The target, a copper chaperone from Desulfurella: MRVYVSGMSCQHCKIAVEKAFLAIEGVESVNVNLEDAYADVILKSKVEDKKFSDALVDTAYEVVKIEK

The starting binder, an antibody Fv: VH: QVQLVQSGAEVKKPGASVKVSCKASGYSIANSYIHWVRQAPGQGLEWMGYIDARVDHAKYHQNFKDRVTMTRDTSISTAYMELSRLRSDDTAVYYCARIDPDNPDVDAFAYWGQGTTVTVSS VL: DIVMSQSPSSLSASVGDRVTITCKSSQSLDFEEFGVSDLAWYQQKPGKSPKLLIYWASTRLSGVPDRFSGSGSGTDFTLTISSLQPEDFATYYCQQSLSGYTFGQGTKLEIK

Here is the predicted structure of the unmutated complex.
């Protein structure tokens, strides 16, 4: 699945978003593309889309859309 | 080299809106995002939000969320900040700013526009 | 928001003095994966835009004079000017970028 995220300006931002999404139960891997502003997420179990938005609460980042 | 050039000073009455432009040169904004920061007379810097041109999405600081709109027109490399329902304490210099595109590991504002003075008075 | 508090709010100093400005955050700014702190220092002269001086708490931006140094980690940070020059009279701001973007209230440095 591909999660589009606003506000990722730098490699710190990439690592922060990858860490936040990897902490979600059921996420296997996360790879952020800074240039195109998305994270590619591989799941090992079902995860509700809301979990990704919740993971970025109180941050400068925001989930824009999710493509499956 | 990156350069941010803002629109000229504005004088407004309470209740009006103001729209400030920020034109980028030396770099396309299509692959970046622009922050907006304001400074009231004699006061400090206050981050207002950003527009992320890559995904056409803005995020606003909670203090401005219901009155501010940040947009972009990538065809002319320009970002906009519009503040509505103006009141006297919105009198400030409004800046656009961004990180250094050649040092993306650093999340700090290396480039600033010259500022746009907005005066709100009756 | 992470609250940023600067001290002092203003100070007077003479050319050649060593001055120290402190900045304290309400939570740690350390970004462990890079071994840095997400803290920047800016200089602003009257009527001008802010100018980035220091990022990652202690790294000077290219072209910033050696007399400017930053130090600190966690929640406590310091900007030091080792020998004050006439062009250094300005207001200085710290800024965190770990969680959103928050500036300290500023420290005005005036000539004595």
């Amino acid at each position: 699945m591909r999660v589009y995220v606003s506000g990722m300006s730098c490699q710190h931002c990439k690592i922060a978003v990858e860490k936040a999404f990897l902490a979600i139960e059921g996420v296997e891997s996360v790879n952020v593309n800074l240039e195109d502003a998305y994270a590619d997420v591989i799941l090992k179990s079902k995860v509700e889309d809301k979990k990704f938005s919740d993971a970025l609460v109180d941050t400068a980042y925001e989930v824009v859309k999710i493509e499956k | 080299q990156v350069q941010l050039v803002q629109s000229g000073a504005e004088v407004k009455k309470p209740g009006a809106s103001v729209k400030v432009s920020c034109k980028a040169s030396g770099y396309s904004i299509a692959n970046s995002y622009i922050h907006w920061v304001r400074q009231a007379p004699g006061q400090g810097l206050e981050w207002m939000g950003y527009i992320d041109a890559r995904v056409d999405h803005a995020k606003y600081h909670q203090n401005f969320k219901d009155r501010v709109t940040m947009t972009r027109d990538t065809s002319i490399s320009t970002a906009y900040m519009e503040l509505s329902r103006l009141r006297s304490d919105d009198t400030a210099v409004y800046y656009c700013a961004r990180i250094d595109p050649d040092n993306p590991d650093v999340d700090a504002f290396a480039y600033w526009g010259q500022g746009t003075t907005v005066t709100v008075s009756s | 928001d992470i609250v940023m508090s600067q001290s002092p709010s203003s100070l007077s100093a003479s050319v050649g003095d060593r001055v120290t400005i402190t900045c304290k955050s309400s939570q740690s700014l350390d970004f462990e994966e890079f071994g840095v702190s997400d803290l920047a220092w800016y200089q602003q002269k009257p009527g001008k835009s802010p100018k980035l001086l220091i990022y990652w708490a202690s790294t000077r931006l290219s072209g910033v004079p050696d007399r400017f140094s930053g130090s600190g980690s966690g929640t406590d940070f310091t900007l030091t000017i080792s020998s004050l020059q006439p062009e250094d009279f300005a207001t200085y701001y710290c800024q965190q970028s770990l969680s959103g973007y928050t500036f300290g209230q500023g420290t005005k440095l005036e000539i004595k």

The site centered on the target loop running from Gly7 to Cys10. On one side lay the strand residues Ser6, Glu62 and Val64 and a second loop carrying Thr59 and Ala60, a surface met mainly by the antibody's CDR-H2. On the other side, a helix presented His12, Ile15 and Lys19 to CDR-L1.

All structures and binding effects described here were computed, not measured. Antibody residues are marked VH or VL and numbered sequentially along each chain, and residues without a chain label belong to the target.

## Round 1: VH I99P

VH Ile99, in CDR-H3, only grazed the target's Ser9. With I99P in place, the binder was predicted to match the starting design, which remained the current lead. Proline was just as peripheral to Ser9, while elsewhere VH Val55 picked up contact with Tyr4. Probably little was at stake in so faint a contact.

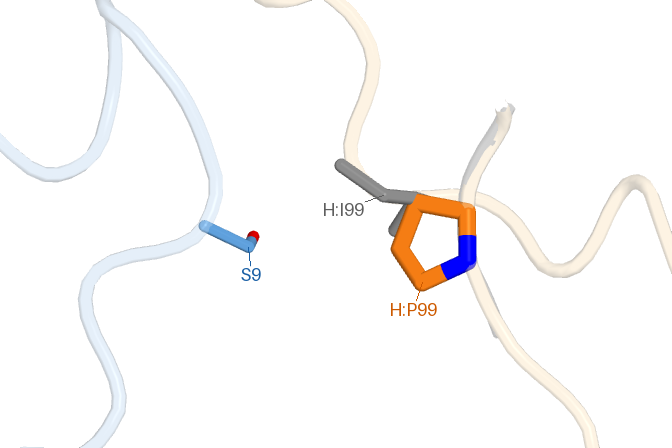
VH I99P beside Ser9, with the old side chain in gray, the new one in orange and the target in blue. Here and below, any dashes link polar atoms that lie close in one sampled model; some don't hold up in repeat predictions, and the text doesn't count them.

## Round 2: VL F34L

VL Phe34, in CDR-L1, lay against Gln11, His12 and Ile15 on the target helix. Applying F34L yielded a tighter predicted binder, which became the current lead. Leucine touched the same residues, so the contacts alone did not explain the gain. A smaller, more flexible hydrophobic side chain may have fitted the helix surface more comfortably than a flat ring.

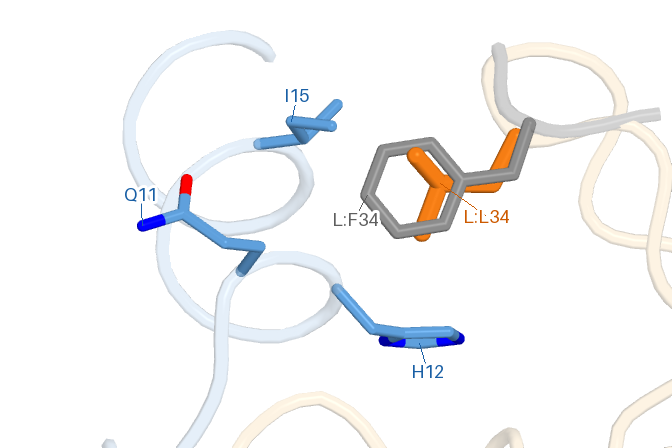
VL F34L with the target's Gln11, His12 and Ile15.

## Round 3: VL G100L

VL Gly100, in CDR-L3, made only glancing contact with Ala60. For G100L, the computed binding call was unchanged relative to the current lead, and glycine stayed. Leucine did reach Thr59 and Ala60, but the extra packing may have been offset by the cost of accommodating a side chain where there had been none.

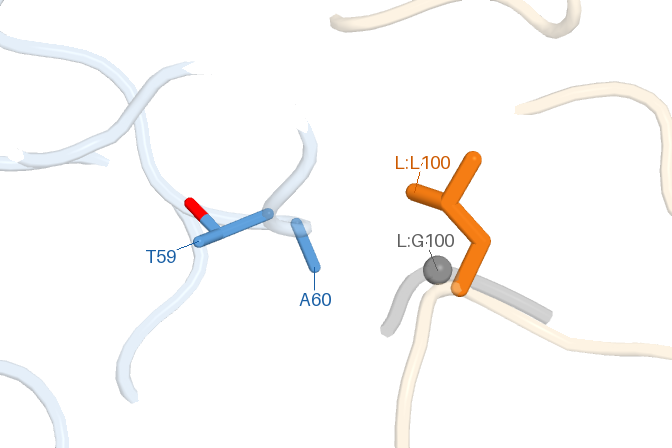
VL G100L with the target's Thr59 and Ala60.

## Round 4: VL L98I

VL Leu98, also in CDR-L3, just brushed His12. A look at L98I showed no shift in predicted binding, so the mutation was set aside. Isoleucine held no consistent contact with the target, although VH Asp107 now rested against Cys10. Trading similar hydrophobic side chains at the fringe of the interface apparently mattered little.

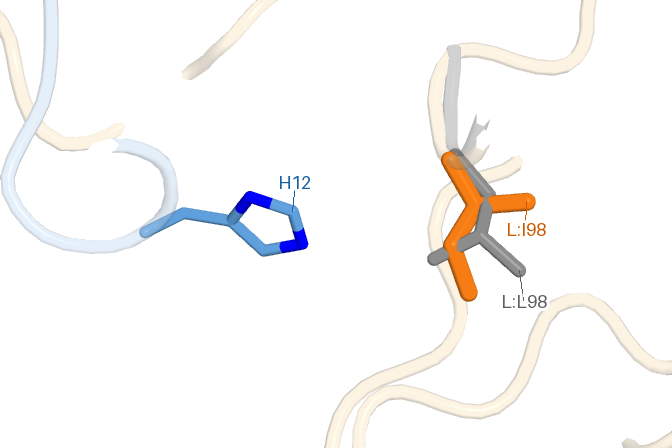
VL L98I and the target's His12.

## Round 5: VH K59W

VH Lys59, in CDR-H2, hydrogen-bonded to the backbone of Thr59 and lay along Ala60 and Glu62. For K59W, the model returned essentially unaltered binding, and the current lead kept its lysine.

Tryptophan still covered Ala60 and Glu62 but made no bond to Thr59, and VL Ser99 lost its hydrogen bond to the Asp58 backbone. Meanwhile, VH Tyr50 gained packing against Ala60, as did VH Asp107 against Cys10. The added packing plausibly balanced the lost polar contacts.

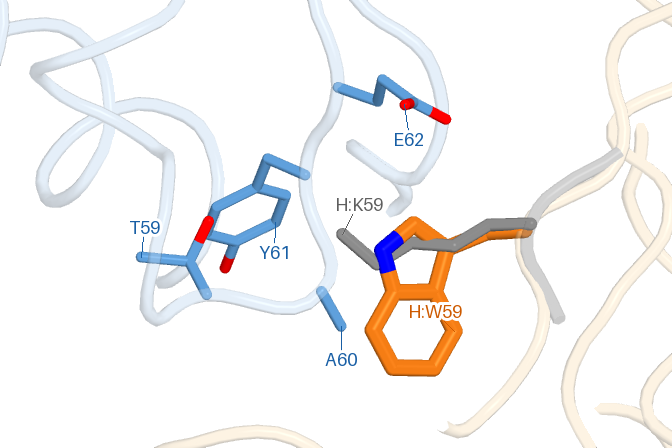
VH K59W with the target's Thr59, Ala60, Tyr61 and Glu62.

## Round 6: VL D38L

VL Asp38, in CDR-L1, sat against His12 and hydrogen-bonded to it. With D38L in place, the binder outperformed the current lead in the predictions, and the mutation was carried forward alongside VL F34L.

Leucine gave up the hydrogen bond but stayed against His12. VH Pro104 gained contact with Cys10 and a backbone-to-backbone hydrogen bond with Gln11, and VH Val55 reached Tyr4, while the bond from VL Ser99 to Asp58 disappeared. Burying a carboxylate means stripping away its water, a cost that hydrogen bonding does not always repay. A nonpolar neighbor may therefore have suited this side of His12 better.

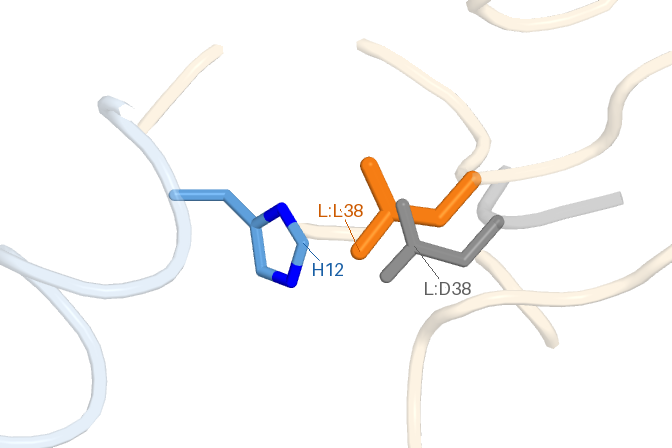
VL D38L beside the target's His12.

## Round 7: VH H57R

VH His57, in CDR-H2, rested on Ser6 and Val64 and hydrogen-bonded to Glu62. Applying H57R yielded a looser predicted binder, so histidine stayed.

Arginine kept the packing and formed a salt bridge with Glu62. However, VH Lys59, which had its own salt bridge to Glu62 in the current lead, lost both that bridge and its packing there. The new charge seems to have competed with its neighbor for a partner that was already taken.

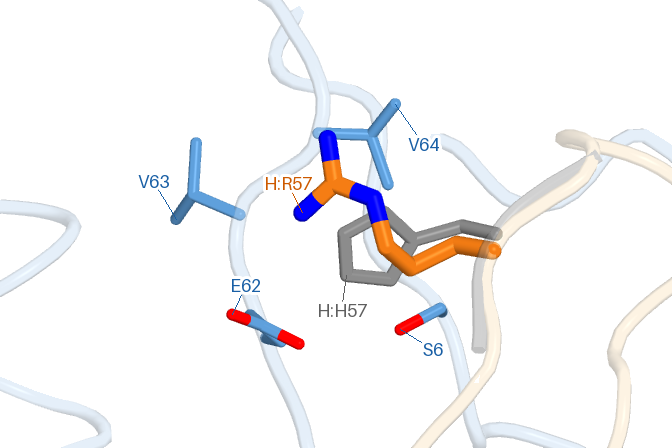
VH H57R with the target's Ser6, Glu62, Val63 and Val64.

## Round 8: VL G100L

VL Gly100 was still only just in reach of Ala60 when G100L was applied to the current lead. The computed binding call was an improvement, and the mutation was kept.

Leucine settled against Ala60, a natural partner for a nonpolar side chain. The same mutation had been neutral in round 3, and the only sequence difference since then was VL D38L. That change may have seated the antibody so that the added packing paid off. A mutation's value can depend on what has already changed around it.

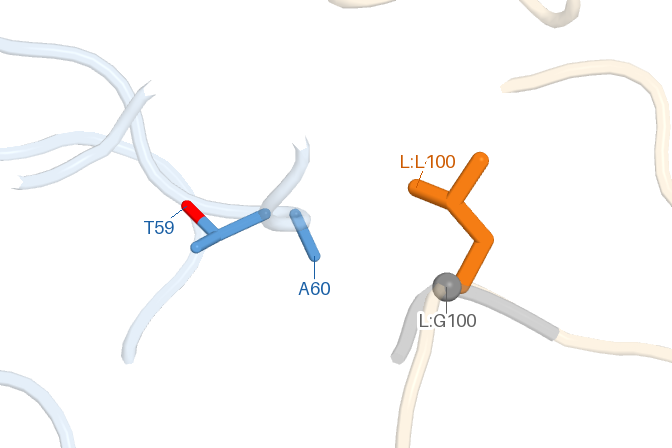
VL G100L next to the target's Thr59 and Ala60.

## Round 9: VL L38K

VL Leu38 lay against His12. A look at L38K showed severely impaired predicted binding, and leucine was retained.

Lysine hydrogen-bonded to His12, VL Trp56 gained contact with the same residue, and VH Tyr50 added a bond to the Ser6 backbone. But CDR-H3 lost ground: VH Pro104 no longer bonded to Gln11, and VH Asp107 lost its packing against Cys10 and His12. Both aspartate and lysine could hydrogen-bond to His12 from VL position 38, and both fared worse than leucine, suggesting a spot that disfavored charge of either sign.

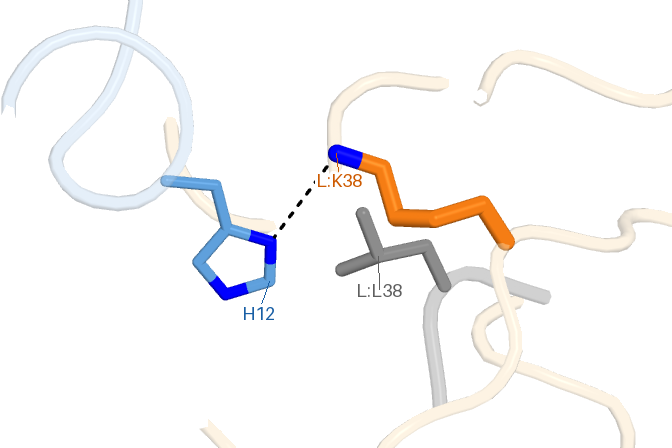
VL L38K beside the target's His12.

## Round 10: VH D107L

VH Asp107, in CDR-H3, touched Cys10 and His12 and hydrogen-bonded to the histidine. For D107L, the model returned much weaker binding, so aspartate stayed.

Leucine preserved the packing but could not make the hydrogen bond. Also lost were the VH Pro104 bond to Gln11, the VH Lys59 salt bridge to Glu62 and the VH Val55 contact with Tyr4. New contacts from VH Tyr50 to the Ser6 backbone, VH Pro104 to Ser9 and VH Asp105 to Cys10 evidently did not compensate. His12 appeared to need a polar partner here, even though the same substitution had helped at VL position 38.

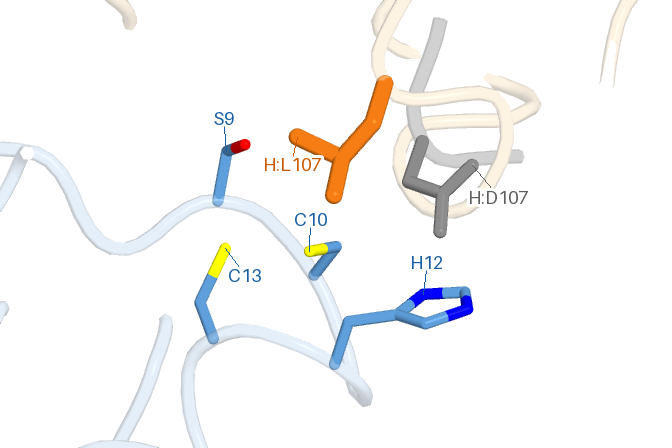
VH D107L with the target's Ser9, Cys10, His12 and Cys13.

## Round 11: VH K59H

In the current lead, VH Lys59 bonded to the Thr59 backbone, lay along Ala60 and Glu62, and formed a salt bridge with the glutamate. For K59H, the computed call was weakened binding, and the mutation was dropped.

Histidine managed only a hydrogen bond to Glu62, and VH Tyr50 lost its packing and side-chain hydrogen bond with Ser6. Tryptophan had been tolerated here in an earlier background, so charge was probably not the whole story. Lysine and tryptophan both spanned Ala60 and Glu62, which the shorter histidine did not.

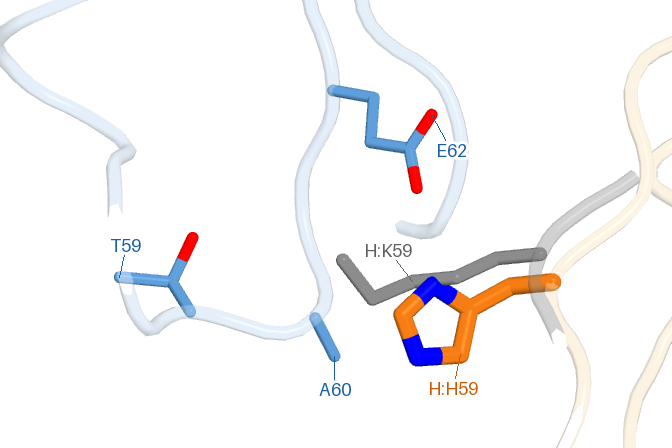
VH K59H with the target's Thr59, Ala60 and Glu62.

## Round 12: VH Y33V

VH Tyr33, in CDR-H1, pressed against Gly7 and Ser9, hydrogen-bonding to the Gly7 backbone and to Ser9. With Y33V in place, the binder was predicted to outperform the current lead by a wide margin, and it took over.

Valine scarcely reached either residue, and the only new contact was a hydrogen bond from VH Tyr50 to the Ser6 backbone. That bond had also appeared in the poor variants of rounds 9 and 10, so the contacts did not explain the gain. One possibility is that the bulky tyrosine had crowded the target loop, and valine relieved the strain.

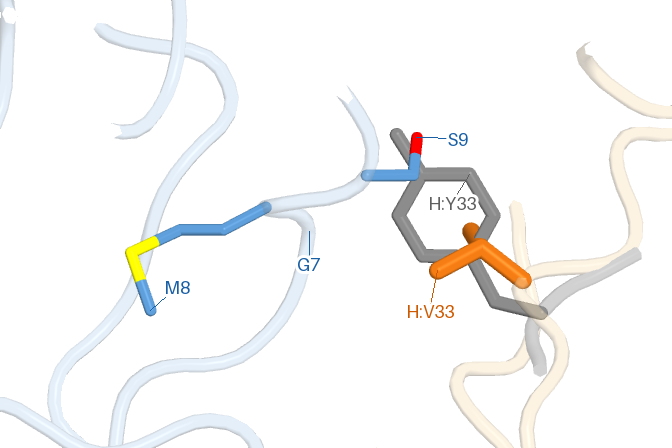
VH Y33V with the target's Gly7, Met8 and Ser9.

## Round 13: VH Y50R

VH Tyr50, in CDR-H2, covered Ser6 and Gly7 and hydrogen-bonded to the Ser6 side chain and the backbones of Ser6 and Ala60. Applying Y50R yielded a looser binder in the model, and tyrosine stayed.

Arginine reproduced the hydrogen bonds and the contact with Ser6, but left Gly7 uncovered. Nearby, VH His57 traded its hydrogen bond to Glu62 for one to Ser6, and now simply leaned on the glutamate. Glycine leaves the backbone exposed, and a flat aromatic ring may have been the better cover for it.

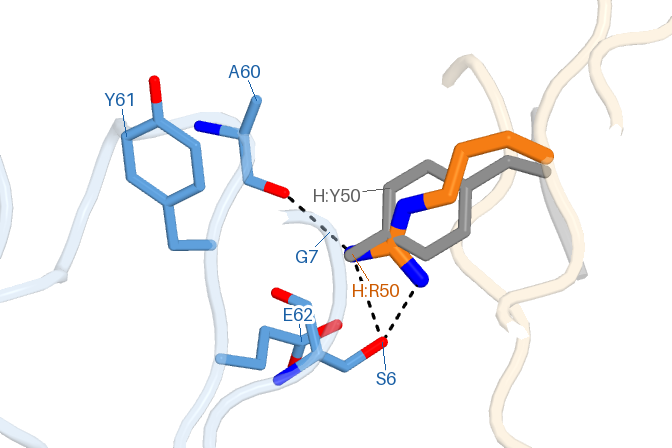
VH Y50R with the target's Ser6, Gly7, Ala60, Tyr61 and Glu62.

## Round 14: VH I99P

VH Ile99 now sat against Ser9, a fuller contact than in round 1. Another look at I99P showed no real movement in predicted binding, and isoleucine remained. Proline only skimmed Ser9, while VH Val33 came into contact with Gly7. The small loss and small gain may have canceled.

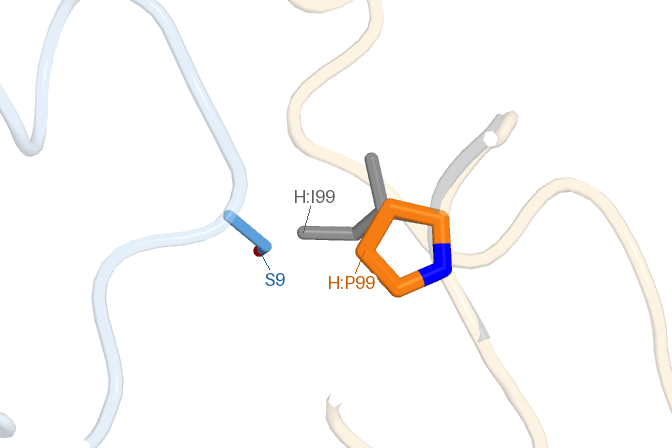
VH I99P next to the target's Ser9.

## Round 15: VH D52T

VH Asp52, in CDR-H2, touched Ser6 and hydrogen-bonded to the Gly7 backbone. For D52T, the model returned impaired binding, so the current lead stood.

Threonine kept those contacts, and the changes showed up in its neighbors. VH Arg54 lost its hydrogen bonds to the backbones of Met8 and Leu34 on the target and gained contact with Asp36, while VH Asn31 met Glu35 and VH Val33 met Gly7. The aspartate's negative charge had perhaps helped hold that arginine in its bonding position.

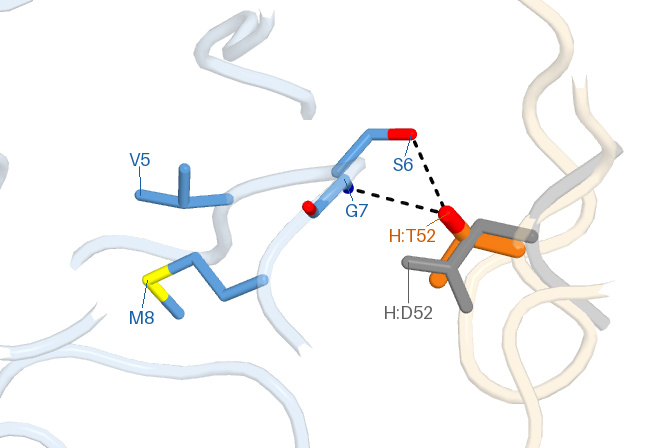
VH D52T with the target's Val5, Ser6, Gly7 and Met8.

## Round 16: VL S97L

VL Ser97, in CDR-L3, hydrogen-bonded to His12 through its own backbone. With S97L in place, the binder matched the current lead in the predictions, and serine was kept. Leucine made the same bond, and VH Val33 gained contact with Gly7. Because the interaction came from the main chain, the side chain likely had little say.

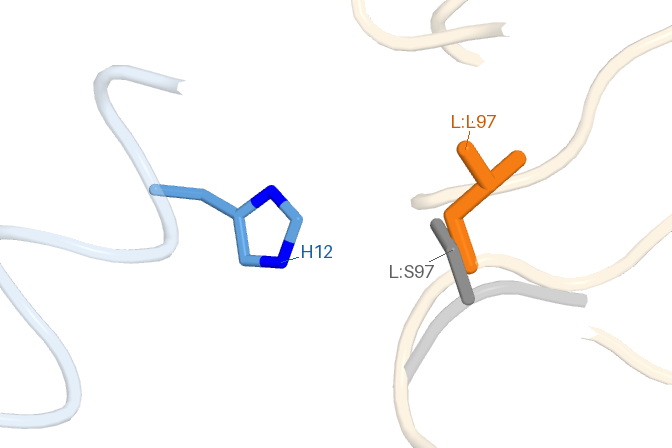
VL S97L beside the target's His12.

## The best design and what the target favored

The best design combined VH Y33V with VL F34L, D38L and G100L. It was predicted to bind far better than the start, and its interface was modeled with confidence.

Its sequence: VH: QVQLVQSGAEVKKPGASVKVSCKASGYSIANSVIHWVRQAPGQGLEWMGYIDARVDHAKYHQNFKDRVTMTRDTSISTAYMELSRLRSDDTAVYYCARIDPDNPDVDAFAYWGQGTTVTVSS VL: DIVMSQSPSSLSASVGDRVTITCKSSQSLDFEELGVSLLAWYQQKPGKSPKLLIYWASTRLSGVPDRFSGSGSGTDFTLTISSLQPEDFATYYCQQSLSLYTFGQGTKLEIK

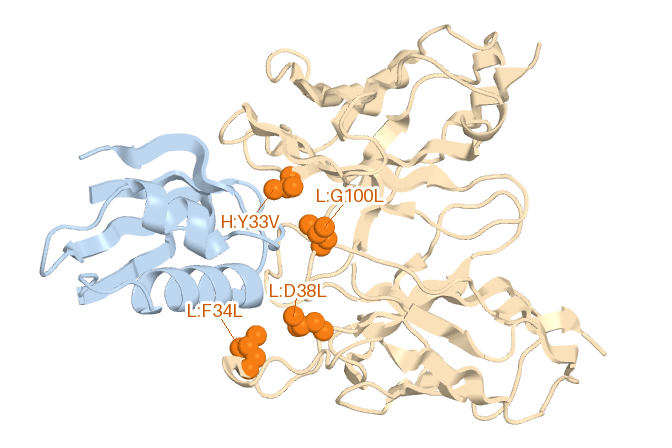
The whole final complex, with the target in pale blue, the binder in pale orange and the side chains that differ from the start as orange spheres.

Along the target helix, the predictions favored leucine at VL positions 34 and 38, alongside VL Phe31 and the salt bridge from VL Glu33 to Lys19, neither of which was varied. His12 was best served by nonpolar packing from VL and a hydrogen bond from VH Asp107. Charge at VL position 38 and leucine at VH position 107 were the choices to avoid.

Across the strands and loops, CDR-H2 carried much of the modeled interface. The predictions favored an aromatic ring at VH Tyr50, the acidic VH Asp52 beside VH Arg54, histidine over a competing arginine at VH position 57, and a side chain at VH position 59 long enough to span Ala60 and Glu62. They also favored a leucine at VL position 100 against Ala60, once VL Leu38 was present, while VH position 99 and VL positions 97 and 98 were indifferent to the swaps tried. Facing Gly7 and Ser9, they strongly preferred a small valine at VH position 33 to a bulky tyrosine, despite the hydrogen bonds that the tyrosine offered.